Student: The target is a small hydrophilic bacterial protein, or possibly one domain of it: MSGYSKEKADKLIAQHEANAAKIQQEADDLNTSGGTHPGKNAEVAELERDAQRARDKAAAVKELKKHHGD

The starting nanobody is: QVQLVESGGGLVQAGDSLRLACAASGITSDRPFMGWFRQAPGKEREYIARISSSGLSSYYADSVKGRYTISRDNAKNTAYLQMNSLKPEDTANYYCAAEEVRVVGGKKVRYEYWGQGTQVTVSS

Predicted structure:
Amino acid sequence: MSGYSKEKADKLIAQHEANAAKIQQEADDLNTSGGTHPGKNAEVAELERDAQRARDKAAAVKELKKHHGD
Amino acid sequence: QVQLVESGGGLVQAGDSLRLACAASGITSDRPFMGWFRQAPGKEREYIARISSSGLSSYYADSVKGRYTISRDNAKNTAYLQMNSLKPEDTANYYCAAEEVRVVGGKKVRYEYWGQGTQVTVSS
Repeated sequence: MSGYSKEKADKLIAQHEANAAKIQQEADDLNTSGGTHPGKNAEVAELERDAQRARDKAAAVKELKKHHGD
Repeated sequence: QVQLVESGGGLVQAGDSLRLACAASGITSDRPFMGWFRQAPGKEREYIARISSSGLSSYYADSVKGRYTISRDNAKNTAYLQMNSLKPEDTANYYCAAEEVRVVGGKKVRYEYWGQGTQVTVSS
């Protein structure tokens, strides 16, 4: 039983990048919408942080791939 | 017309769990942002949790972080708030809120909707 596979790593990278893009789009939509909303800046900031966390997860898997020589 | 209906409130003891639900109808967007506020007697309304349209991003106020979990079922247009390790200071009226962004006259416009609230009372 193996914990590492190039195919699993590639799939995880793609998934984390797709999640980051979806969250970033949500942040962009909220940030560019009109009107005043209590907590709008905080909501946008949380979405930006979550998008960055997803990008960081993709980067971590890319480092794991490099460690295994892939 | 938009309606948000909260359910699941009640009287529980400290340390108990409750699950609130917020069913939304009449929203023109198929994936609104959904969230929860609470208001205790004599206090300002507190924004406690939000889940994004995709469900991939959640926000929690520090007062509930680690104890509350927000989720959604987009097929039912319903958000849930799982509340664990409840404390007497969690006693409040809990309100559901929804936000959608629509294009009106070529511009993005944000609409906000509110429920009537469901009471949660936590006895010591």

Tutor: All structures and binding outcomes here come from computer prediction, with nothing measured in the laboratory.

Student: Numbering sequentially along each chain, what does p.Ser52Val do in the binder's CDR2?

Tutor: Ser52 has no assignable contacts, since the starting design has no reliable placement on the target. The variant is predicted to bind worse and is dropped. It too lacks a placement, so contacts cannot explain why.

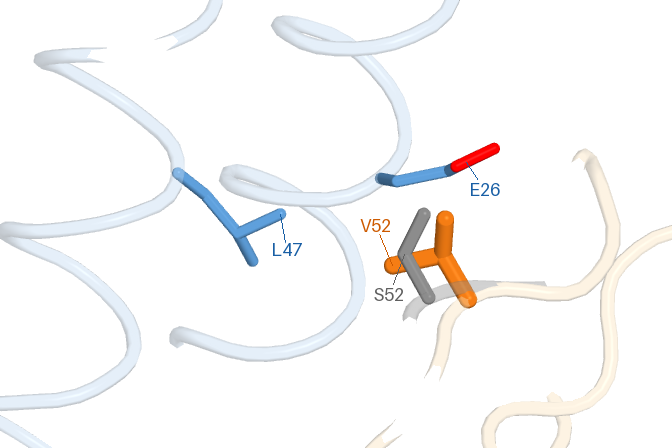
Binder p.Ser52Val near target Glu26 and Leu47, with the old side chain gray, the new one orange and target residues blue. Each close-up shows one of several predicted models, with close polar atoms joined by dashes; a bond that most other predictions lack is treated as absent in the text.

Student: What about p.Ser58His in CDR2 with p.Arg110Phe in CDR3?

Tutor: Neither original residue has a known partner. Together the substitutions are predicted to bind worse. The pose stays uncertain, and we keep the starting sequence.

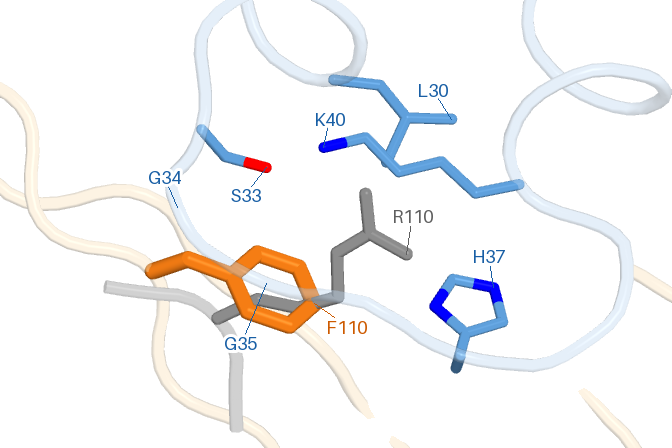
Binder p.Arg110Phe near target Leu30, Ser33 and His37.

Student: And p.Tyr59Phe in CDR2 with p.Arg110Ser?

Tutor: Again there are no dependable contacts beforehand. This pair is predicted to bind far better and becomes the working design. A defined interface appears, with binder Phe59 against target Glu43, Glu46 and Leu47, and binder Ser110 against target Ser33. Shedding a hydroxyl and a long side chain may allow a closer fit, though the credit cannot be divided.

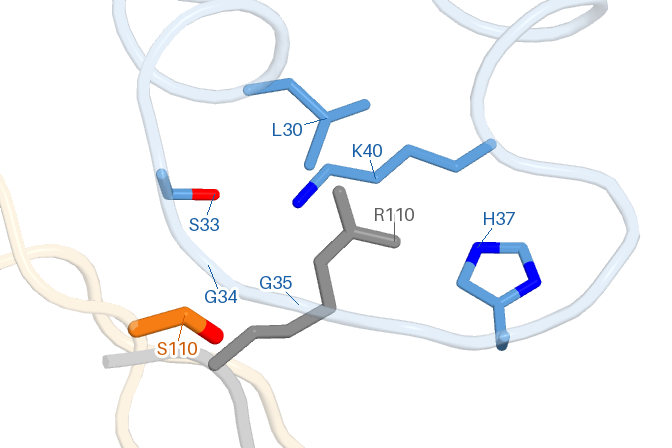
Binder p.Arg110Ser near target Leu30, Ser33 and His37.

Student: Suppose the next step combines p.Phe59Tyr with p.Val103Glu in CDR3.

Tutor: Phe59 rests on target Glu43, Glu46 and Leu47, while Val103 has no consistent partner. The result is predicted to bind far worse, without a reliable pose. Burying the restored hydroxyl could be costly, but the added charge may also matter.

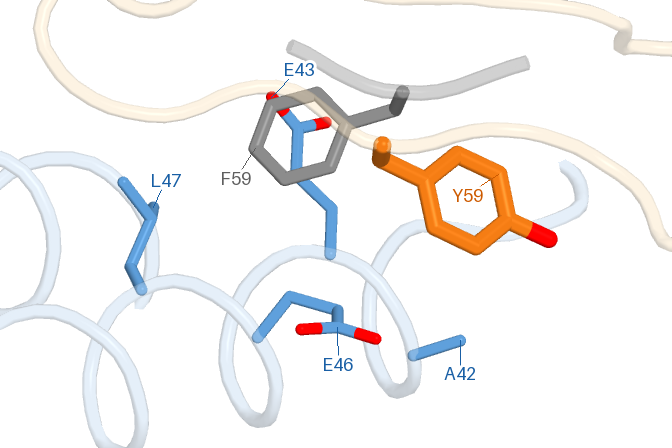
Binder p.Phe59Tyr near target Glu43, Glu46 and Leu47.

Student: How about p.Ser52Gly with p.Glu99Met in CDR3?

Tutor: Ser52 hydrogen-bonds to target Glu26, and Glu99 grazes target Leu30, Ser33, Gly35 and His37. The prediction is that this binds far worse. The placement becomes uncertain. Glycine cannot supply serine's hydroxyl, although either substitution could be responsible.

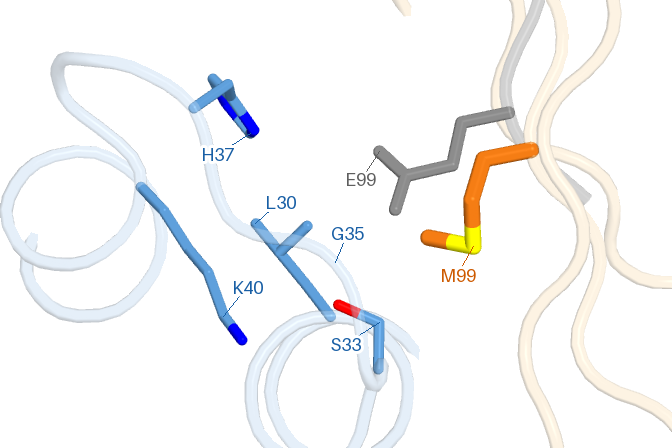
Binder p.Glu99Met near target Leu30, Ser33 and His37.

Student: What happens with p.Glu112Pro in CDR3?

Tutor: Glu112 only brushes target Gly35 and Thr36. With proline, the nanobody is predicted to bind worse. Pro112 has no lasting contact, binder Ser53 loses a hydrogen bond to target Glu26, and binder Val101 leaves target Asp29. Proline's rigid backbone may shift the loop and the binder's seating.

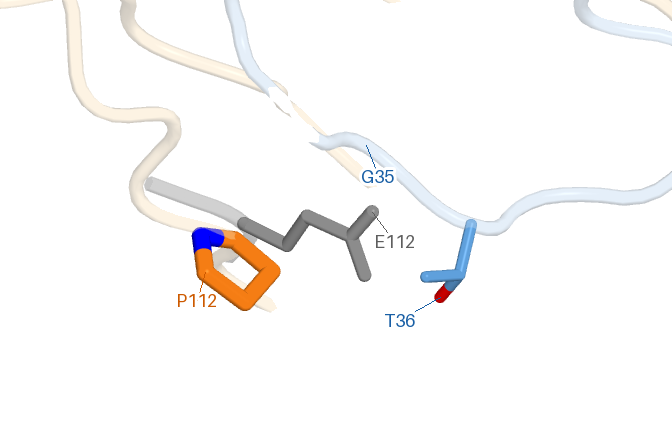
Binder p.Glu112Pro near target Gly35 and Thr36.

Student: And p.Val101Ile, also in CDR3?

Tutor: Val101 lies against target Asp29 and Ser33. Isoleucine is predicted to bind better, so it joins the working design. It keeps both contacts and reaches target Leu30, while binder Tyr47 gains packing with target Glu43. The extra carbon probably fills space beside the hydrophobic leucine.

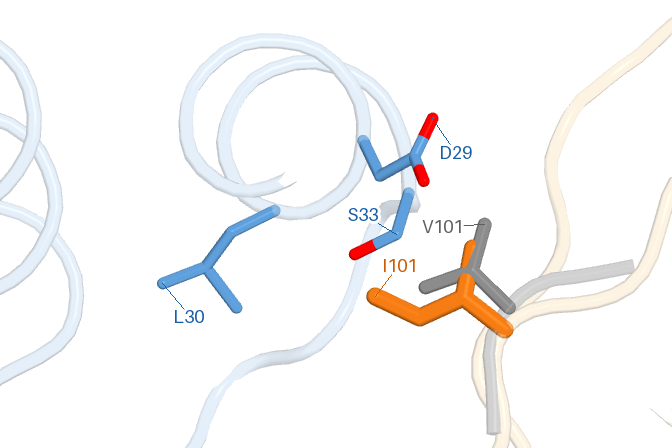
Binder p.Val101Ile near target Asp29, Leu30 and Ser33.

Student: What does p.Glu112Asp do?

Tutor: Glu112 now just skims target His37. The variant is predicted to bind about equally well and is not adopted. Asp112 has no persistent partner, and binder Ser53 trades a hydrogen bond to target Glu26 for packing. Length seems to matter little at this peripheral position.

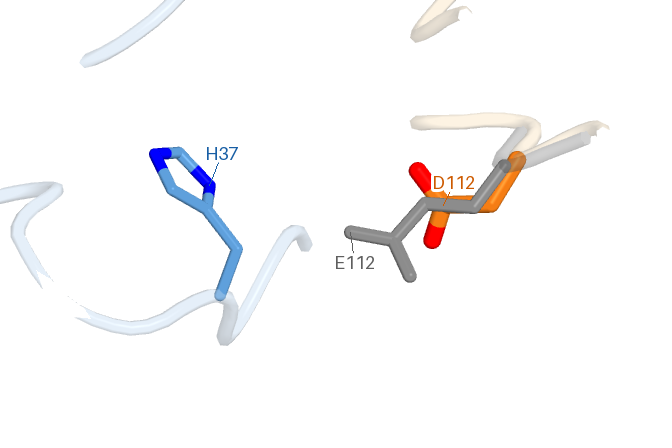
Binder p.Glu112Asp near target His37.

Student: How does p.Glu99Asn fare?

Tutor: Glu99 has only glancing contact with target Leu30, Ser33, Gly35 and His37. Asparagine is predicted to bind far worse, leaving no dependable pose. Such light contacts do not explain this. Perhaps glutamate's charge supports the binder's loop arrangement, a role neither asparagine nor methionine could fill.

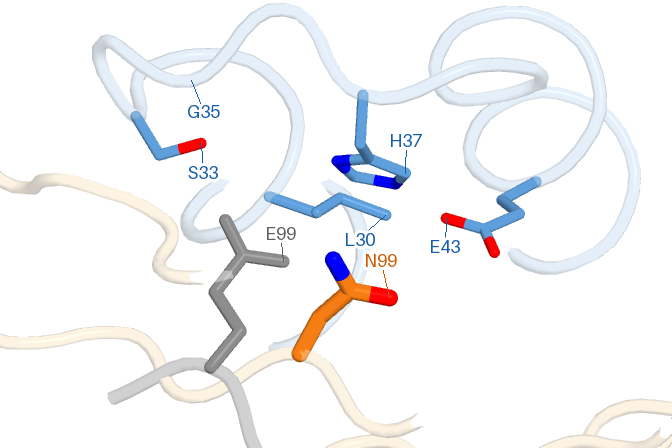
Binder p.Glu99Asn near target Leu30, Ser33 and His37.

Student: What about p.Ser110Trp?

Tutor: Ser110 nestles against target Ser33, and their backbones share a hydrogen bond. The tryptophan version is predicted to bind far worse. Its placement is unresolved, plausibly because the bulky ring keeps the backbones apart.

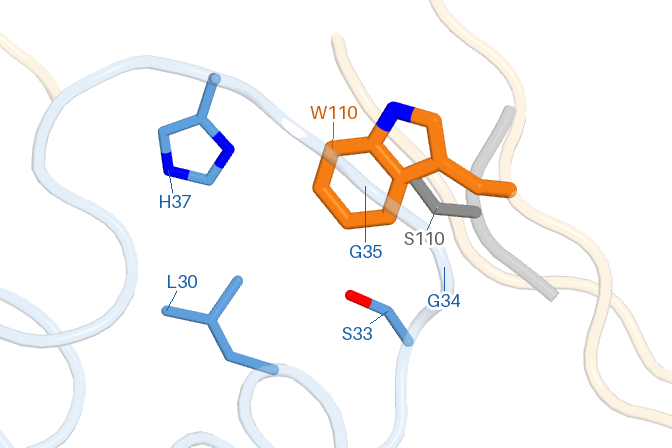
Binder p.Ser110Trp near target Ser33, Gly34 and Gly35.

Student: Take p.Ser52Gly with p.Ser57Lys, both in CDR2.

Tutor: These serines hydrogen-bond to target Glu26 and Asp50, respectively. Replacing both gives a design predicted to bind far worse, with no settled pose. Lysine might seem suited to an acidic surface, but short hydroxyl groups may fit here more precisely. The two effects are not separated.

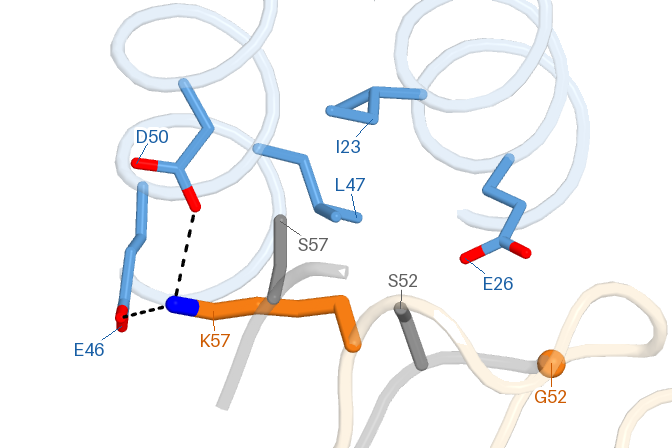
Binder p.Ser52Gly and p.Ser57Lys near target Glu26, Leu47 and Asp50.

Student: And p.Ser57Gly alone?

Tutor: This removes the hydroxyl that bonds to target Asp50, and the design is predicted to bind worse. Gly57 merely brushes target Leu47 and Asp50. Binder Ser58's backbone picks up Asp50 and binder Tyr47 meets target Gly39, but binder Phe59 gives up target Glu46 and Leu47 while gaining Ala42, and binder Arg50 loses packing with target His37. The serine apparently helps hold its neighbors in position.

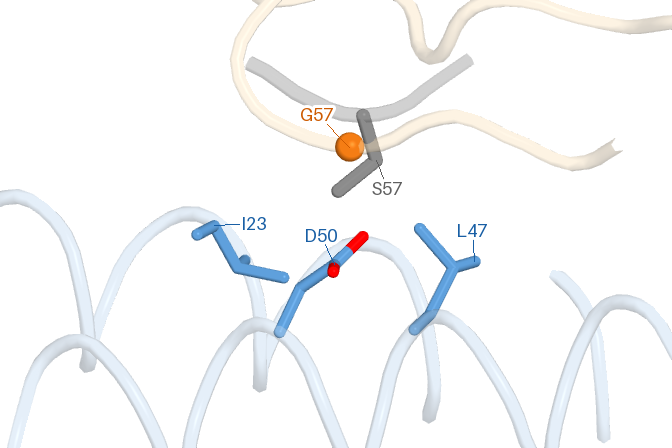
Binder p.Ser57Gly near target Ile23, Leu47 and Asp50.

Student: What if a step pairs p.Ile101Val with p.Lys108Pro in CDR3?

Tutor: Ile101 touches target Asp29, Leu30 and Ser33. Lys108 lies along target Asp29 and Thr32, forming a salt bridge with the aspartate. The pair is predicted to bind far worse. Val101 loses target Leu30, and Pro108 touches target Thr32 and Ser33 without the bridge. The drop exceeds isoleucine's earlier gain, suggesting that replacing lysine also costs something.

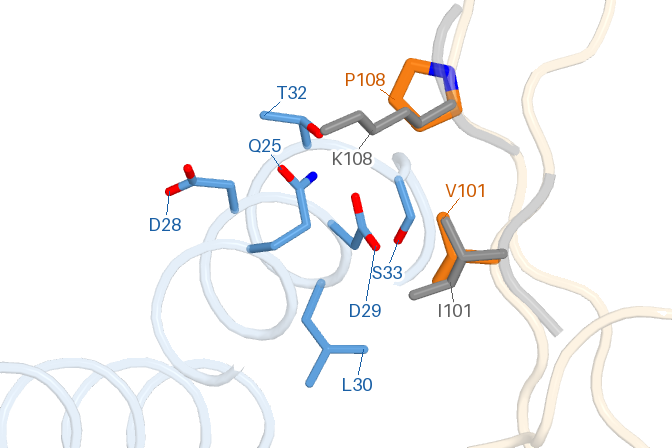
Binder p.Ile101Val and p.Lys108Pro near target Asp29, Leu30, Thr32 and Ser33.

Student: How about p.Phe33Val in CDR1?

Tutor: Phe33 presses against target Glu26, Leu30 and Leu47. With valine there, the binder is predicted to bind far worse. No clear pose remains, probably because valine is too small to cover both leucines.

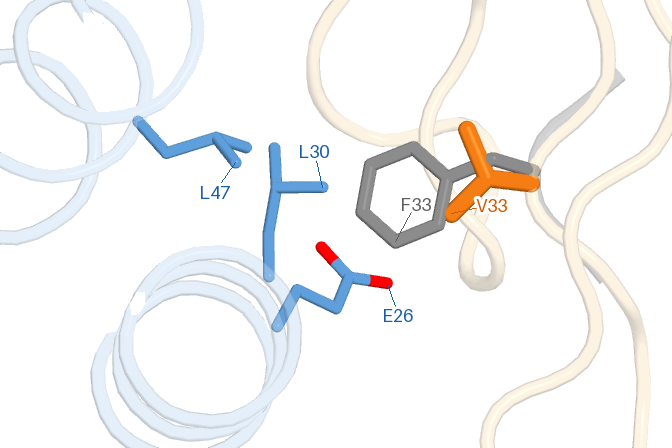
Binder p.Phe33Val near target Glu26, Leu30 and Leu47.

Student: And p.Phe59Tyr with p.Ser110Tyr?

Tutor: Phe59 contacts target Glu43, Glu46 and Leu47, and Ser110 has its backbone bond to target Ser33. The double tyrosine variant is predicted to bind far worse and has no trustworthy placement. Crowding at binder position 110 would fit the tryptophan result, but Tyr59 may contribute too.

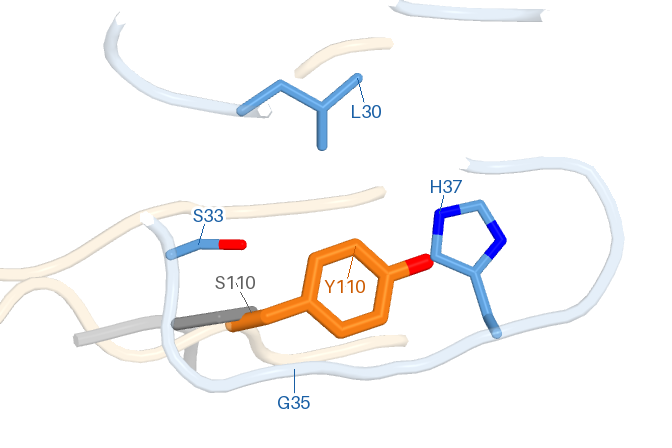
Binder p.Ser110Tyr near target Leu30, Ser33 and His37.

Student: What does p.Ser53Met do in CDR2?

Tutor: Ser53 hydrogen-bonds to target Glu26 through both backbone and side chain. Methionine is predicted to bind far worse, and the pose becomes uncertain. It has no hydroxyl and may crowd the loop around the carboxylate.

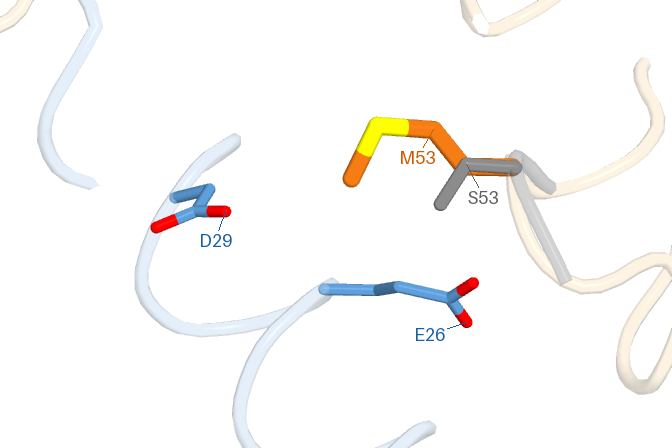
Binder p.Ser53Met near target Glu26 and Asp29.

Student: And p.Val109Glu in CDR3?

Tutor: Val109 makes only faint contact with target Ser33. Glutamate is predicted to bind better and enters the working design. Its own contact is just as faint. In the binder's framework, Phe37 gains packing with target His37, and Tyr47 shifts its packing from target Glu43 to Gly39. The benefit may be indirect, as the local contact does not explain it.

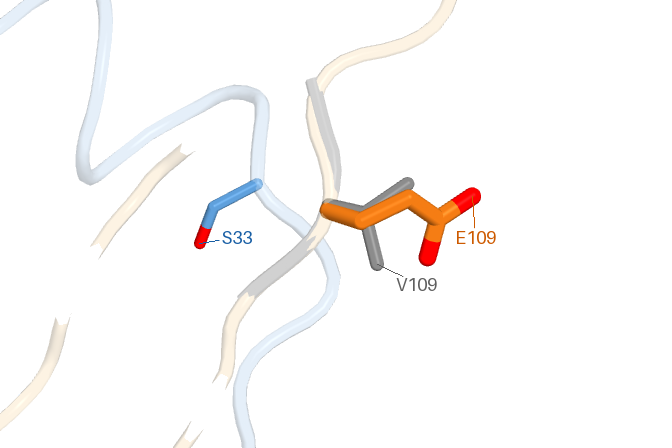
Binder p.Val109Glu near target Ser33.

Student: Which design comes out best overall?

Tutor: The one carrying p.Tyr59Phe, p.Val101Ile, p.Val109Glu and p.Arg110Ser. It has a confidently modelled interface and is predicted to bind far better than the start. Its sequence is: QVQLVESGGGLVQAGDSLRLACAASGITSDRPFMGWFRQAPGKEREYIARISSSGLSSFYADSVKGRYTISRDNAKNTAYLQMNSLKPEDTANYYCAAEEIRVVGGKKESYEYWGQGTQVTVSS

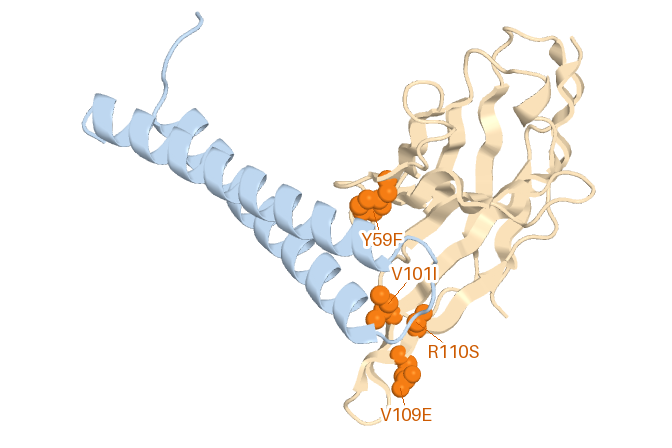
The final complex, with the target pale blue, the binder pale orange and side chains that differ from the start as orange spheres.

Student: So what does this target want from a binder?

Tutor: The predictions favor hydrophobic cover for the target's Leu30 and Leu47, supplied by binder Phe33, Phe59 and Ile101. They favor small hydrogen-bond donors for its acids, with binder serines 52, 53 and 54 around target Glu26, and binder Ser57 at target Asp50. Binder Lys108 and Arg50 form salt bridges with target Asp29 and Glu43, and a small residue at binder position 110 seems to permit backbone pairing with target Ser33.

Binder Phe37 and Tyr47 meet the target's His37 loop, and binder Leu56 lies on target Asn19, Lys22 and Ile23, though these positions are never varied. Glutamate is favored at binder positions 99 and 109 despite little direct contact.

The predictions argue against bulk at binder positions 53 and 110, shrinking Phe33, removing the hydroxyls that face target acids, and proline at 112. Binder Tyr59 and Pro108 also look unfavorable, although neither is tested alone.